Shaping an antibody against a bacterial IS200-like protein

The target is a bacterial transposase IS200-like domain-containing protein, possibly just one domain of it. The binder is an antibody Fv with chains VH and VL.

Target sequence: MPGPLHFSRRNLPHFRLDGASYFITWRLHPTQKELSETERDGVVAILRRFEGHRYRLHGYVVMNDHVHVMVEAVEPWRLHQILHSWKSFSAYTLQRRYGRLGSVWQDESFDRVIRDEAEYAEKRTYILNNPAKRWPNMAGYPWVWAVGE

Starting design: VH: DVQLQESGPSLVKPSQTLSLTCSVTGDSIADELNSWIRKFPGNRLEYMGYVMLEDQTGYNPSLKSRISITRDTSKNQYYLDLNSVTTEDTATYYCANGSLHYWGQGTLVTVSA VL: DIVLTQSPATLSVTPGNSVSLSCRASQSVGTSLHWYQQKSHESPRLLIKFANELESGIPSRFSGSGSGTDFTLSINSVETEDFGMYFCQQNKKSNYTFGGGTKLEIK

Modelled complex:
Amino acid sequence: MPGPLHFSRRNLPHFRLDGASYFITWRLHPTQKELSETERDGVVAILRRFEGHRYRLHGYVVMNDHVHVMVEAVEPWRLHQILHSWKSFSAYTLQRRYGRLGSVWQDESFDRVIRDEAEYAEKRTYILNNPAKRWPNMAGYPWVWAVGE
Amino acid sequence: DVQLQESGPSLVKPSQTLSLTCSVTGDSIADELNSWIRKFPGNRLEYMGYVMLEDQTGYNPSLKSRISITRDTSKNQYYLDLNSVTTEDTATYYCANGSLHYWGQGTLVTVSA
Amino acid sequence: DIVLTQSPATLSVTPGNSVSLSCRASQSVGTSLHWYQQKSHESPRLLIKFANELESGIPSRFSGSGSGTDFTLSINSVETEDFGMYFCQQNKKSNYTFGGGTKLEIK
Repeated sequence: MPGPLHFSRRNLPHFRLDGASYFITWRLHPTQKELSETERDGVVAILRRFEGHRYRLHGYVVMNDHVHVMVEAVEPWRLHQILHSWKSFSAYTLQRRYGRLGSVWQDESFDRVIRDEAEYAEKRTYILNNPAKRWPNMAGYPWVWAVGE
Repeated sequence: DVQLQESGPSLVKPSQTLSLTCSVTGDSIADELNSWIRKFPGNRLEYMGYVMLEDQTGYNPSLKSRISITRDTSKNQYYLDLNSVTTEDTATYYCANGSLHYWGQGTLVTVSA
Repeated sequence: DIVLTQSPATLSVTPGNSVSLSCRASQSVGTSLHWYQQKSHESPRLLIKFANELESGIPSRFSGSGSGTDFTLSINSVETEDFGMYFCQQNKKSNYTFGGGTKLEIK
């Protein structure tokens, strides 16, 4: 279970922090080749699968070897259930449809509760800028998104 | 498409247990949030509780000593048991899932001597 | 529990006119507030999710606004099929609650 929640009561036009929001990172297993473009499409589809039902996405980026997500769980769904589902179903999909062998993702994941509006803005910017940091001359990276984009 | 159908008695006597079944087609209940809701005469809606993956449950505090919600994933069904009913439990009972996106048609249960 | 108070209890309207329905929460629910329509002899139907997101297949004359504790459902140019009950519902807490409803009826 994630740690205790802290709520911000500041009013923002298109997002809020009076519910629990999390920043999550997980990575490909070191033995795996980088994700192809079609595999990144598949991971994005899986992230979006239950949006509006089990969770609300605030942003994501699917990089060549790791994933960042900003997410709010819809009660009574718990973050560990959501994360487990994403990792398990995407690993299964990558194995069955794309021929990957062995462990797809590293077992460990990083998660952090977003505690205030400043941290929310910082993590949103981090997600949106992640592709440009890795590939400075790339235009139009498809596997990144955040609220307000 | 997901479809939900309530079934069970339409008349129950006071002090008995009201038992209802929700049968679901078009998707599995195993990984879903499966809820019961009731509507009283006078159009007041009350969320009763849920059963979800790993048999996790949560119940409306006003019902907690009387309610049990269970499931059988092999039959793709989930169930409501409400003990020790009174005439105040007369209502239309709905099952719903998908965070209340999909609803059954509802079944009227009358509690009367 | 989070209490949702809807007003008015009954709203009589001539088709073609516009109306607004109010839902007030006893504590902040952020944007975790949803609107349902229930016509006679039908199950509730989701209209608006997360305060202002129109559900697929719902006519654009329906709209929602608000956050925190004060929410509004608006129906622009009411049509005869719009008469019925309207409920707000919160999923901020796992003990979901509904408002008492607004009956929209023909004047």

The site centres on target loops carrying Gly52 to Arg54 and Val74 to Trp77, along with Asp18 in another loop, Arg56 and Glu72 on strands, and Phe50 and Gln81 on helices. Numbering is sequential along each chain rather than following an antibody scheme. Binder residues are marked VH or VL, and unmarked ones belong to the target.

Every structure and binding outcome here is computed, and nothing is measured. Each candidate is built on and compared with the reference, the best design so far.

1. This candidate has arginine in place of VH Gln56, in CDR-H2, and its predicted binding is on par with the starting design's. Arginine keeps glutamine's hydrogen bond to Gln81, adds one to the Pro76 backbone and rests against Arg78. That brings like charges together, which may cancel the gains. The reference stays.

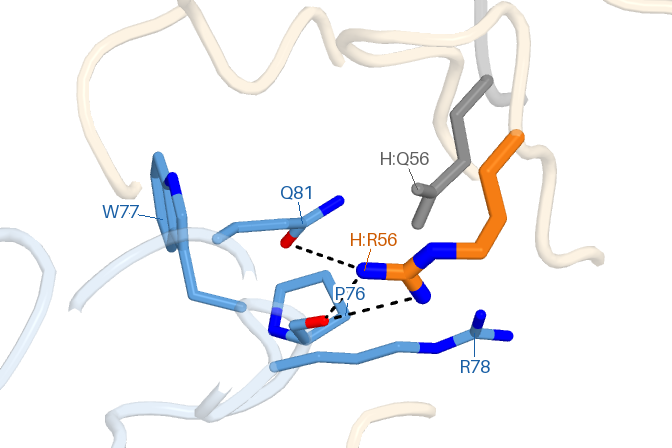
Arginine in place of VH Gln56 near Pro76, Trp77, Arg78 and Gln81, with the old side chain gray, the new one orange and target residues blue. In every panel, a dashed line is a polar contact in that particular model; only those that persist from model to model count as bonds in the text.

2. Predicted affinity with valine in place of VH Ile29 (CDR-H1) and tyrosine in place of VH His101 (CDR-H3): improved. Neither new residue touches the target steadily, and the histidine's packing against His53 is lost. Elsewhere, VH Met52 gains contact with Pro76 and VH Gln56 hydrogen-bonds to that proline's backbone. The benefit may be indirect, and neither change can be credited alone. Both enter the reference.

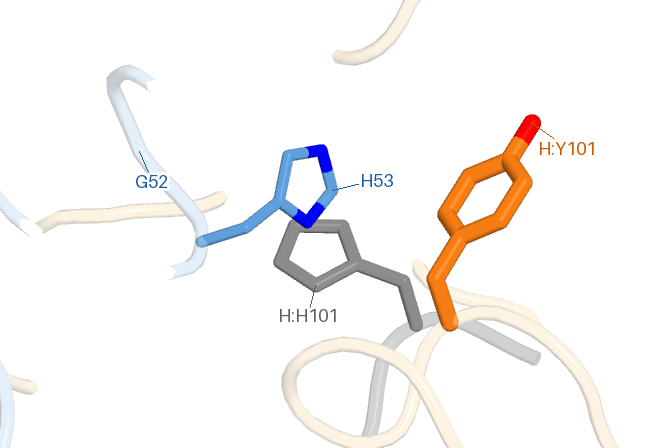
Tyrosine in place of VH His101, shown with Gly52 and His53.

3. With glutamate in place of VH Leu53, in CDR-H2, the candidate is predicted to bind more weakly than the reference. Leucine lies against Trp77, whereas glutamate packs against and hydrogen-bonds to Gln81. VH Glu54 gains a salt bridge to Arg78, while VL Lys92 leaves Asp18. The new polar contacts apparently cannot replace a hydrophobic side chain on the tryptophan ring, and leucine stays.

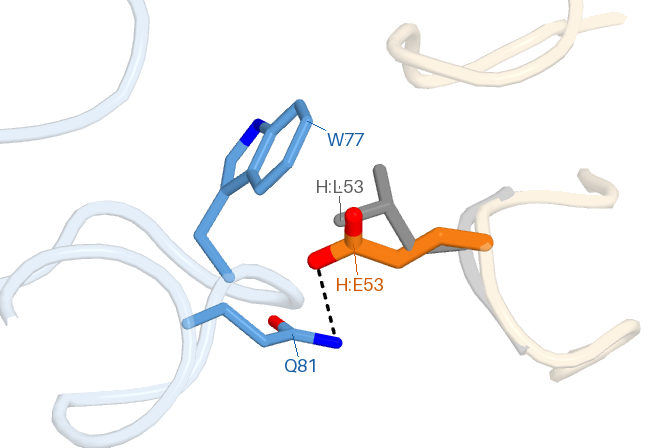
Glutamate in place of VH Leu53, shown with Trp77 and Gln81.

4. In this model, lysine in place of VH Leu33 (CDR-H1) and methionine in place of VH Leu53 leave the binder far worse at binding. Lysine still meets Pro76 and Trp77, and methionine keeps Trp77 while reaching Gln81. However, VL Glu53 loses its salt bridge to Arg56, and VL Tyr96 lets go of Glu75. A charge against nonpolar rings is a plausible culprit, though not an isolated one. Both changes are dropped.

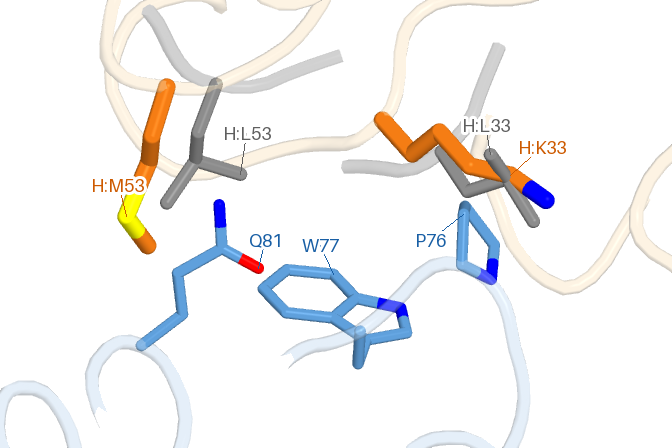
Lysine in place of VH Leu33 and methionine in place of VH Leu53, shown with Pro76, Trp77 and Gln81.

5. Next come isoleucine in place of VH Tyr50 (CDR-H2) and threonine in place of VL Phe50 (CDR-L2), and predicted binding is far weaker. In the reference, the tyrosine covers Pro76 and the phenylalanine lies over Gly52 and Arg56. The candidate has no reliable docked position, so its contacts cannot be read. Smaller, branched side chains may fail to fill the space these rings occupy. The reference keeps both rings.

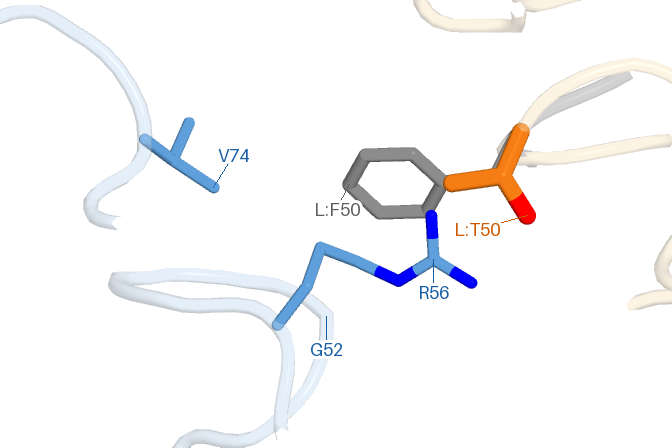
Threonine in place of VL Phe50, overlaid on the reference's pose with Gly52, Arg56 and Val74.

6. Expected affinity with proline in place of VH Ser99 (CDR-H3) and valine in place of VL Ser94 (CDR-L3): higher. Proline trades a hydrogen bond to His53 for packing against it. Valine keeps serine's contact with Pro76, and adds packing and a backbone hydrogen bond to Glu75. VH Tyr101 now settles against Gly52 and His53, hydrogen-bonding to the glycine's backbone. A closer fit on both loops seems to outweigh losses elsewhere, including VH Leu33's contact with Trp77. Both changes are carried forward.

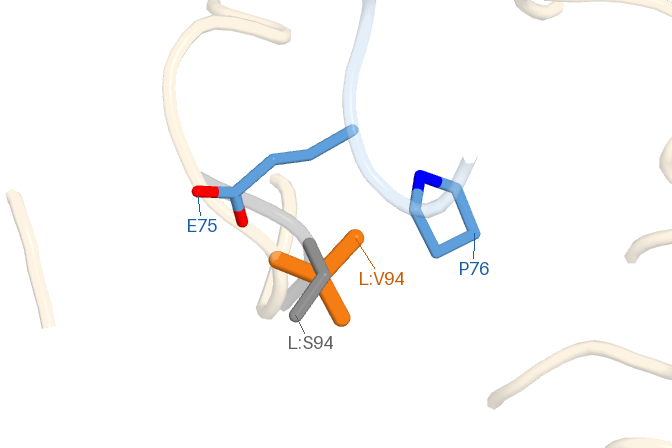
Valine in place of VL Ser94, shown with Glu75 and Pro76.

7. Set asparagine in place of VH Pro99 and isoleucine in place of VL Val29 (CDR-L1) against the reference, and the candidate's modelled binding is weaker. Asparagine gives up packing on His53 to hydrogen-bond with the Gly52 backbone, and VH Tyr101 loses its hold on both residues. VL position 29 has no steady contact either way. This suggests that asparagine displaces a more useful neighbour. Neither change is kept.

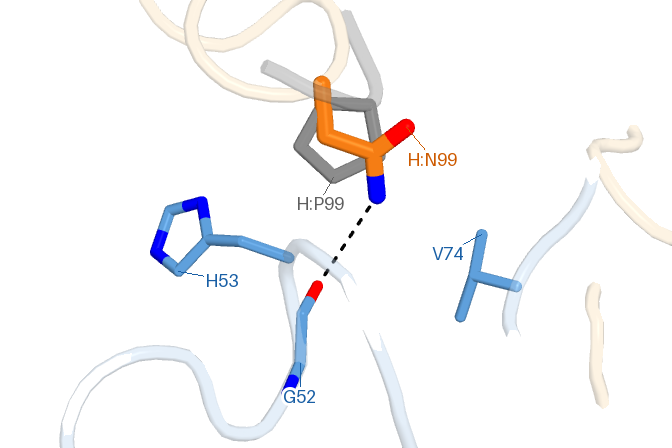
Asparagine in place of VH Pro99, shown with Gly52, His53 and Val74.

8. Aspartate in place of VH Tyr101 and valine in place of VL Asn91 (CDR-L3) appear, in this model, to make a much poorer binder. Aspartate retains none of tyrosine's contacts with Gly52 and His53. Valine only grazes Val74, much as asparagine does, and VL Tyr96 stops packing against Glu75. Losing the ring probably matters, though the VL change may share the cost. The reference stands.

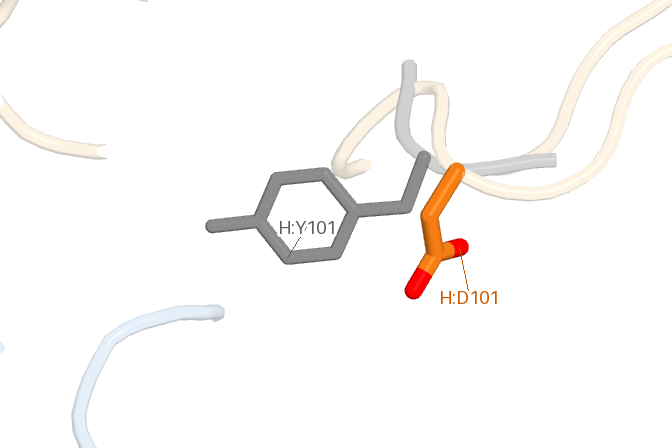
Aspartate in place of VH Tyr101, with the earlier binder overlaid on the candidate's pose.

9. This candidate carries glutamate in place of VH Asp31 (CDR-H1) and tyrosine in place of VL Asn91, and its predicted binding falls far below the reference's. Glutamate preserves the backbone hydrogen bond to Arg54, and the new tyrosine packs against Val74. Yet VH Tyr101 no longer packs on Gly52 and His53, nor VL Tyr96 on Glu75. The added bulk may disturb how these neighbours sit. Both changes are discarded.

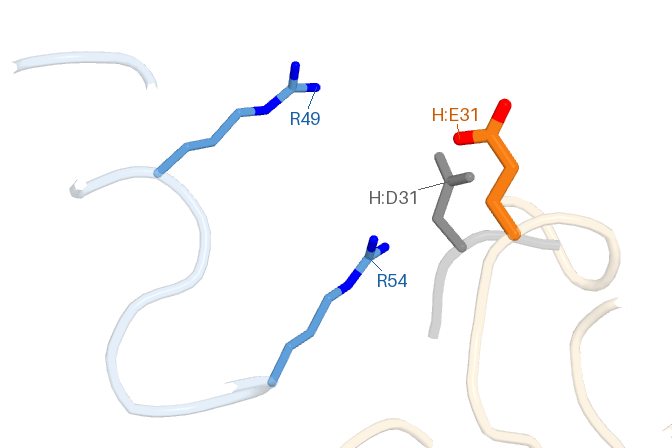
Glutamate in place of VH Asp31, shown with Arg49 and Arg54.

10. Computed affinity with threonine in place of VL Glu53 (CDR-L2) and lysine in place of VL Val94: reduced. Threonine loses the salt bridge to Arg56, while lysine reproduces valine's contacts with Glu75 and Pro76 without forming a salt bridge of its own. VH Tyr101 also slips off His53. Hydrogen bonds gained elsewhere apparently fail to compensate, and the reference is unchanged.

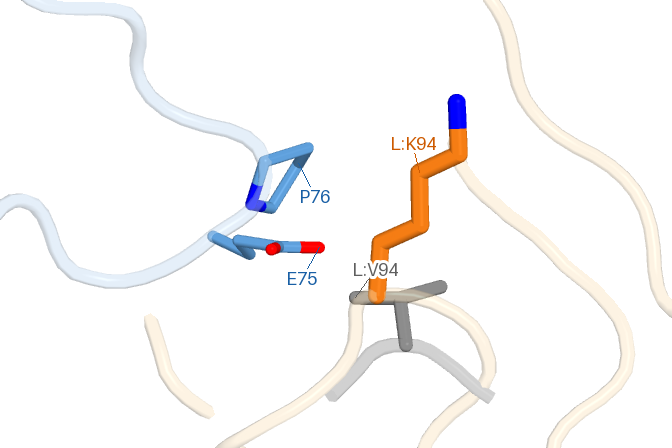
Lysine in place of VL Val94, shown with Glu75 and Pro76.

11. With arginine in place of VH Tyr50 and tryptophan in place of VL Tyr96 (CDR-L3), the candidate is expected to bind far more weakly. The original tyrosines hold neighbouring residues: the VH one packs against Pro76, and the VL one packs against Glu75 and hydrogen-bonds to its backbone. No dependable pose emerges without them, so the cause cannot be traced to particular contacts. Both tyrosines stay.

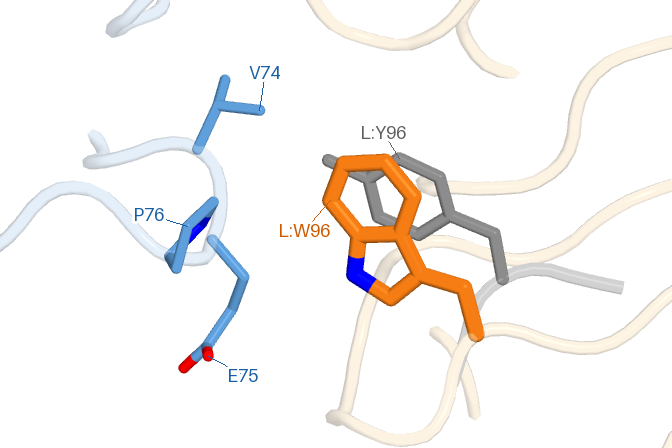
Tryptophan in place of VL Tyr96, shown with Val74, Glu75 and Pro76.

12. In this model, leucine in place of VH Pro99 and glutamine in place of VL Glu53 leave binding about where it was. Leucine keeps the packing against His53 and extends to Val74. Glutamine merely brushes Arg56, VL Lys92 loses a salt bridge to Glu72, and VL Phe50 leaves Gly52. Extra hydrophobic contact may offset these losses, or the salt bridges may contribute little. The reference holds.

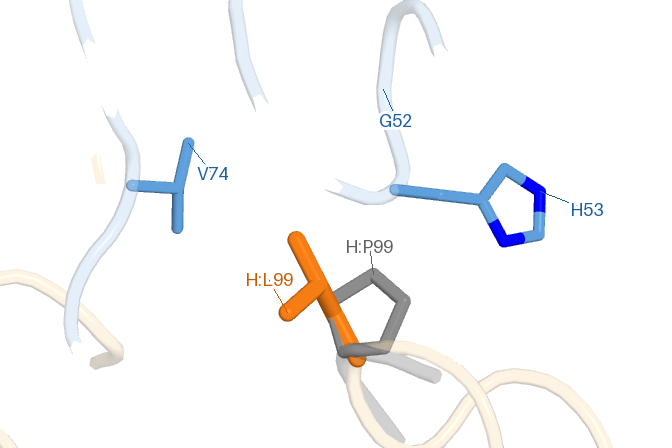
Leucine in place of VH Pro99, shown with Gly52, His53 and Val74.

13. Here threonine in place of VL Glu53 is paired with tryptophan in place of VL Tyr96, and predicted binding is much weaker. The Arg56 salt bridge disappears, and tryptophan, lacking tyrosine's hydroxyl, loses the Glu75 backbone hydrogen bond and only skims Glu75 and Pro76. VH Tyr101 also leaves Gly52. The same threonine accompanies a smaller drop in candidate 10, which casts suspicion on the tryptophan. Neither is retained.

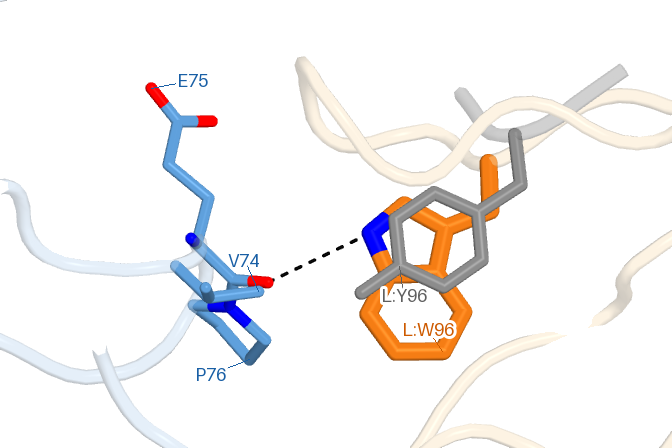
Tryptophan in place of VL Tyr96, drawn beside Val74, Glu75 and Pro76.

14. Predicted affinity with tryptophan in place of VL Phe50: improved. The larger ring keeps phenylalanine's contacts with Gly52 and Arg56 and also reaches Val74, while VH Glu32 gains packing against His53. As the only change, tryptophan earns the credit, probably by spanning both target loops. It joins the reference.

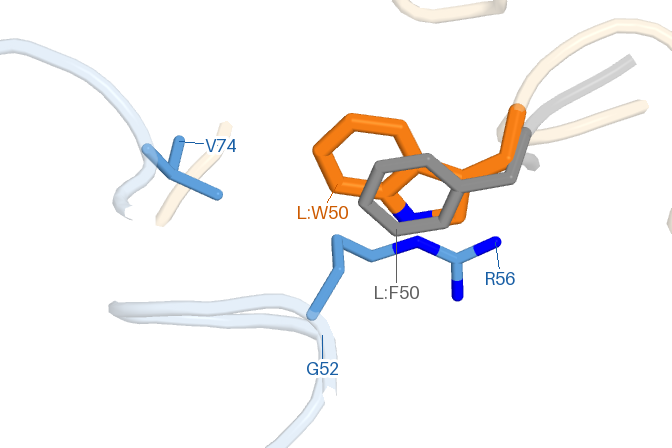
Tryptophan in place of VL Phe50, shown with Gly52, Arg56 and Val74.

Candidate 14 is the best design overall, with a confidently modelled interface and predicted binding far stronger than at the start. It carries VH Val29, VH Pro99, VH Tyr101, VL Trp50 and VL Val94.

Final design: VH: DVQLQESGPSLVKPSQTLSLTCSVTGDSVADELNSWIRKFPGNRLEYMGYVMLEDQTGYNPSLKSRISITRDTSKNQYYLDLNSVTTEDTATYYCANGPLYYWGQGTLVTVSA VL: DIVLTQSPATLSVTPGNSVSLSCRASQSVGTSLHWYQQKSHESPRLLIKWANELESGIPSRFSGSGSGTDFTLSINSVETEDFGMYFCQQNKKVNYTFGGGTKLEIK

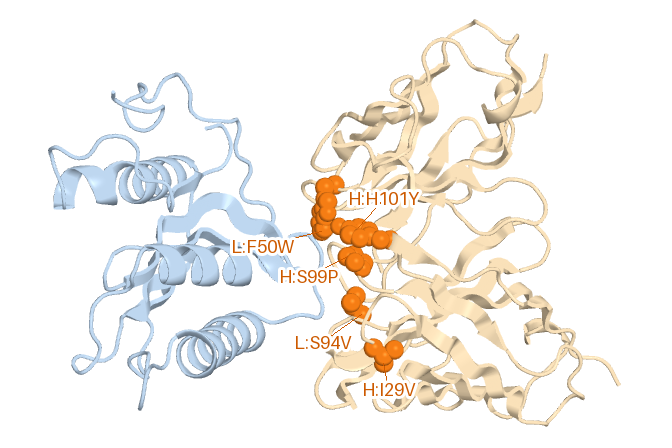
The final complex, with the target pale blue, the binder pale orange and side chains that differ from the start as orange spheres.

The predictions favor close, largely nonpolar packing on the two central loops. Around Gly52 and His53, that means tyrosine at VH 101 and proline, or possibly leucine, at VH 99, with tryptophan at VL 50 bridging to Arg56 and Val74. Along Glu75 to Trp77, they favor valine at VL 94, tyrosines at VL 96 and VH 50, and hydrophobic side chains at VH 33, 52 and 53. Polar contacts complete the interface, including VH Asp31's backbone with Arg54, VH Gln56 with Gln81 and VL Glu53 with Arg56, though that salt bridge may be dispensable.

The models disfavor a charge replacing VH Leu53. With less certainty, because the changes come in pairs, they also argue against charges at VH 33 or 101, replacing VH Tyr50 or VL Tyr96, shrinking VL 50, and bulkier residues at VL 91. A new contact tends to bring no predicted benefit when established ones are lost to make it.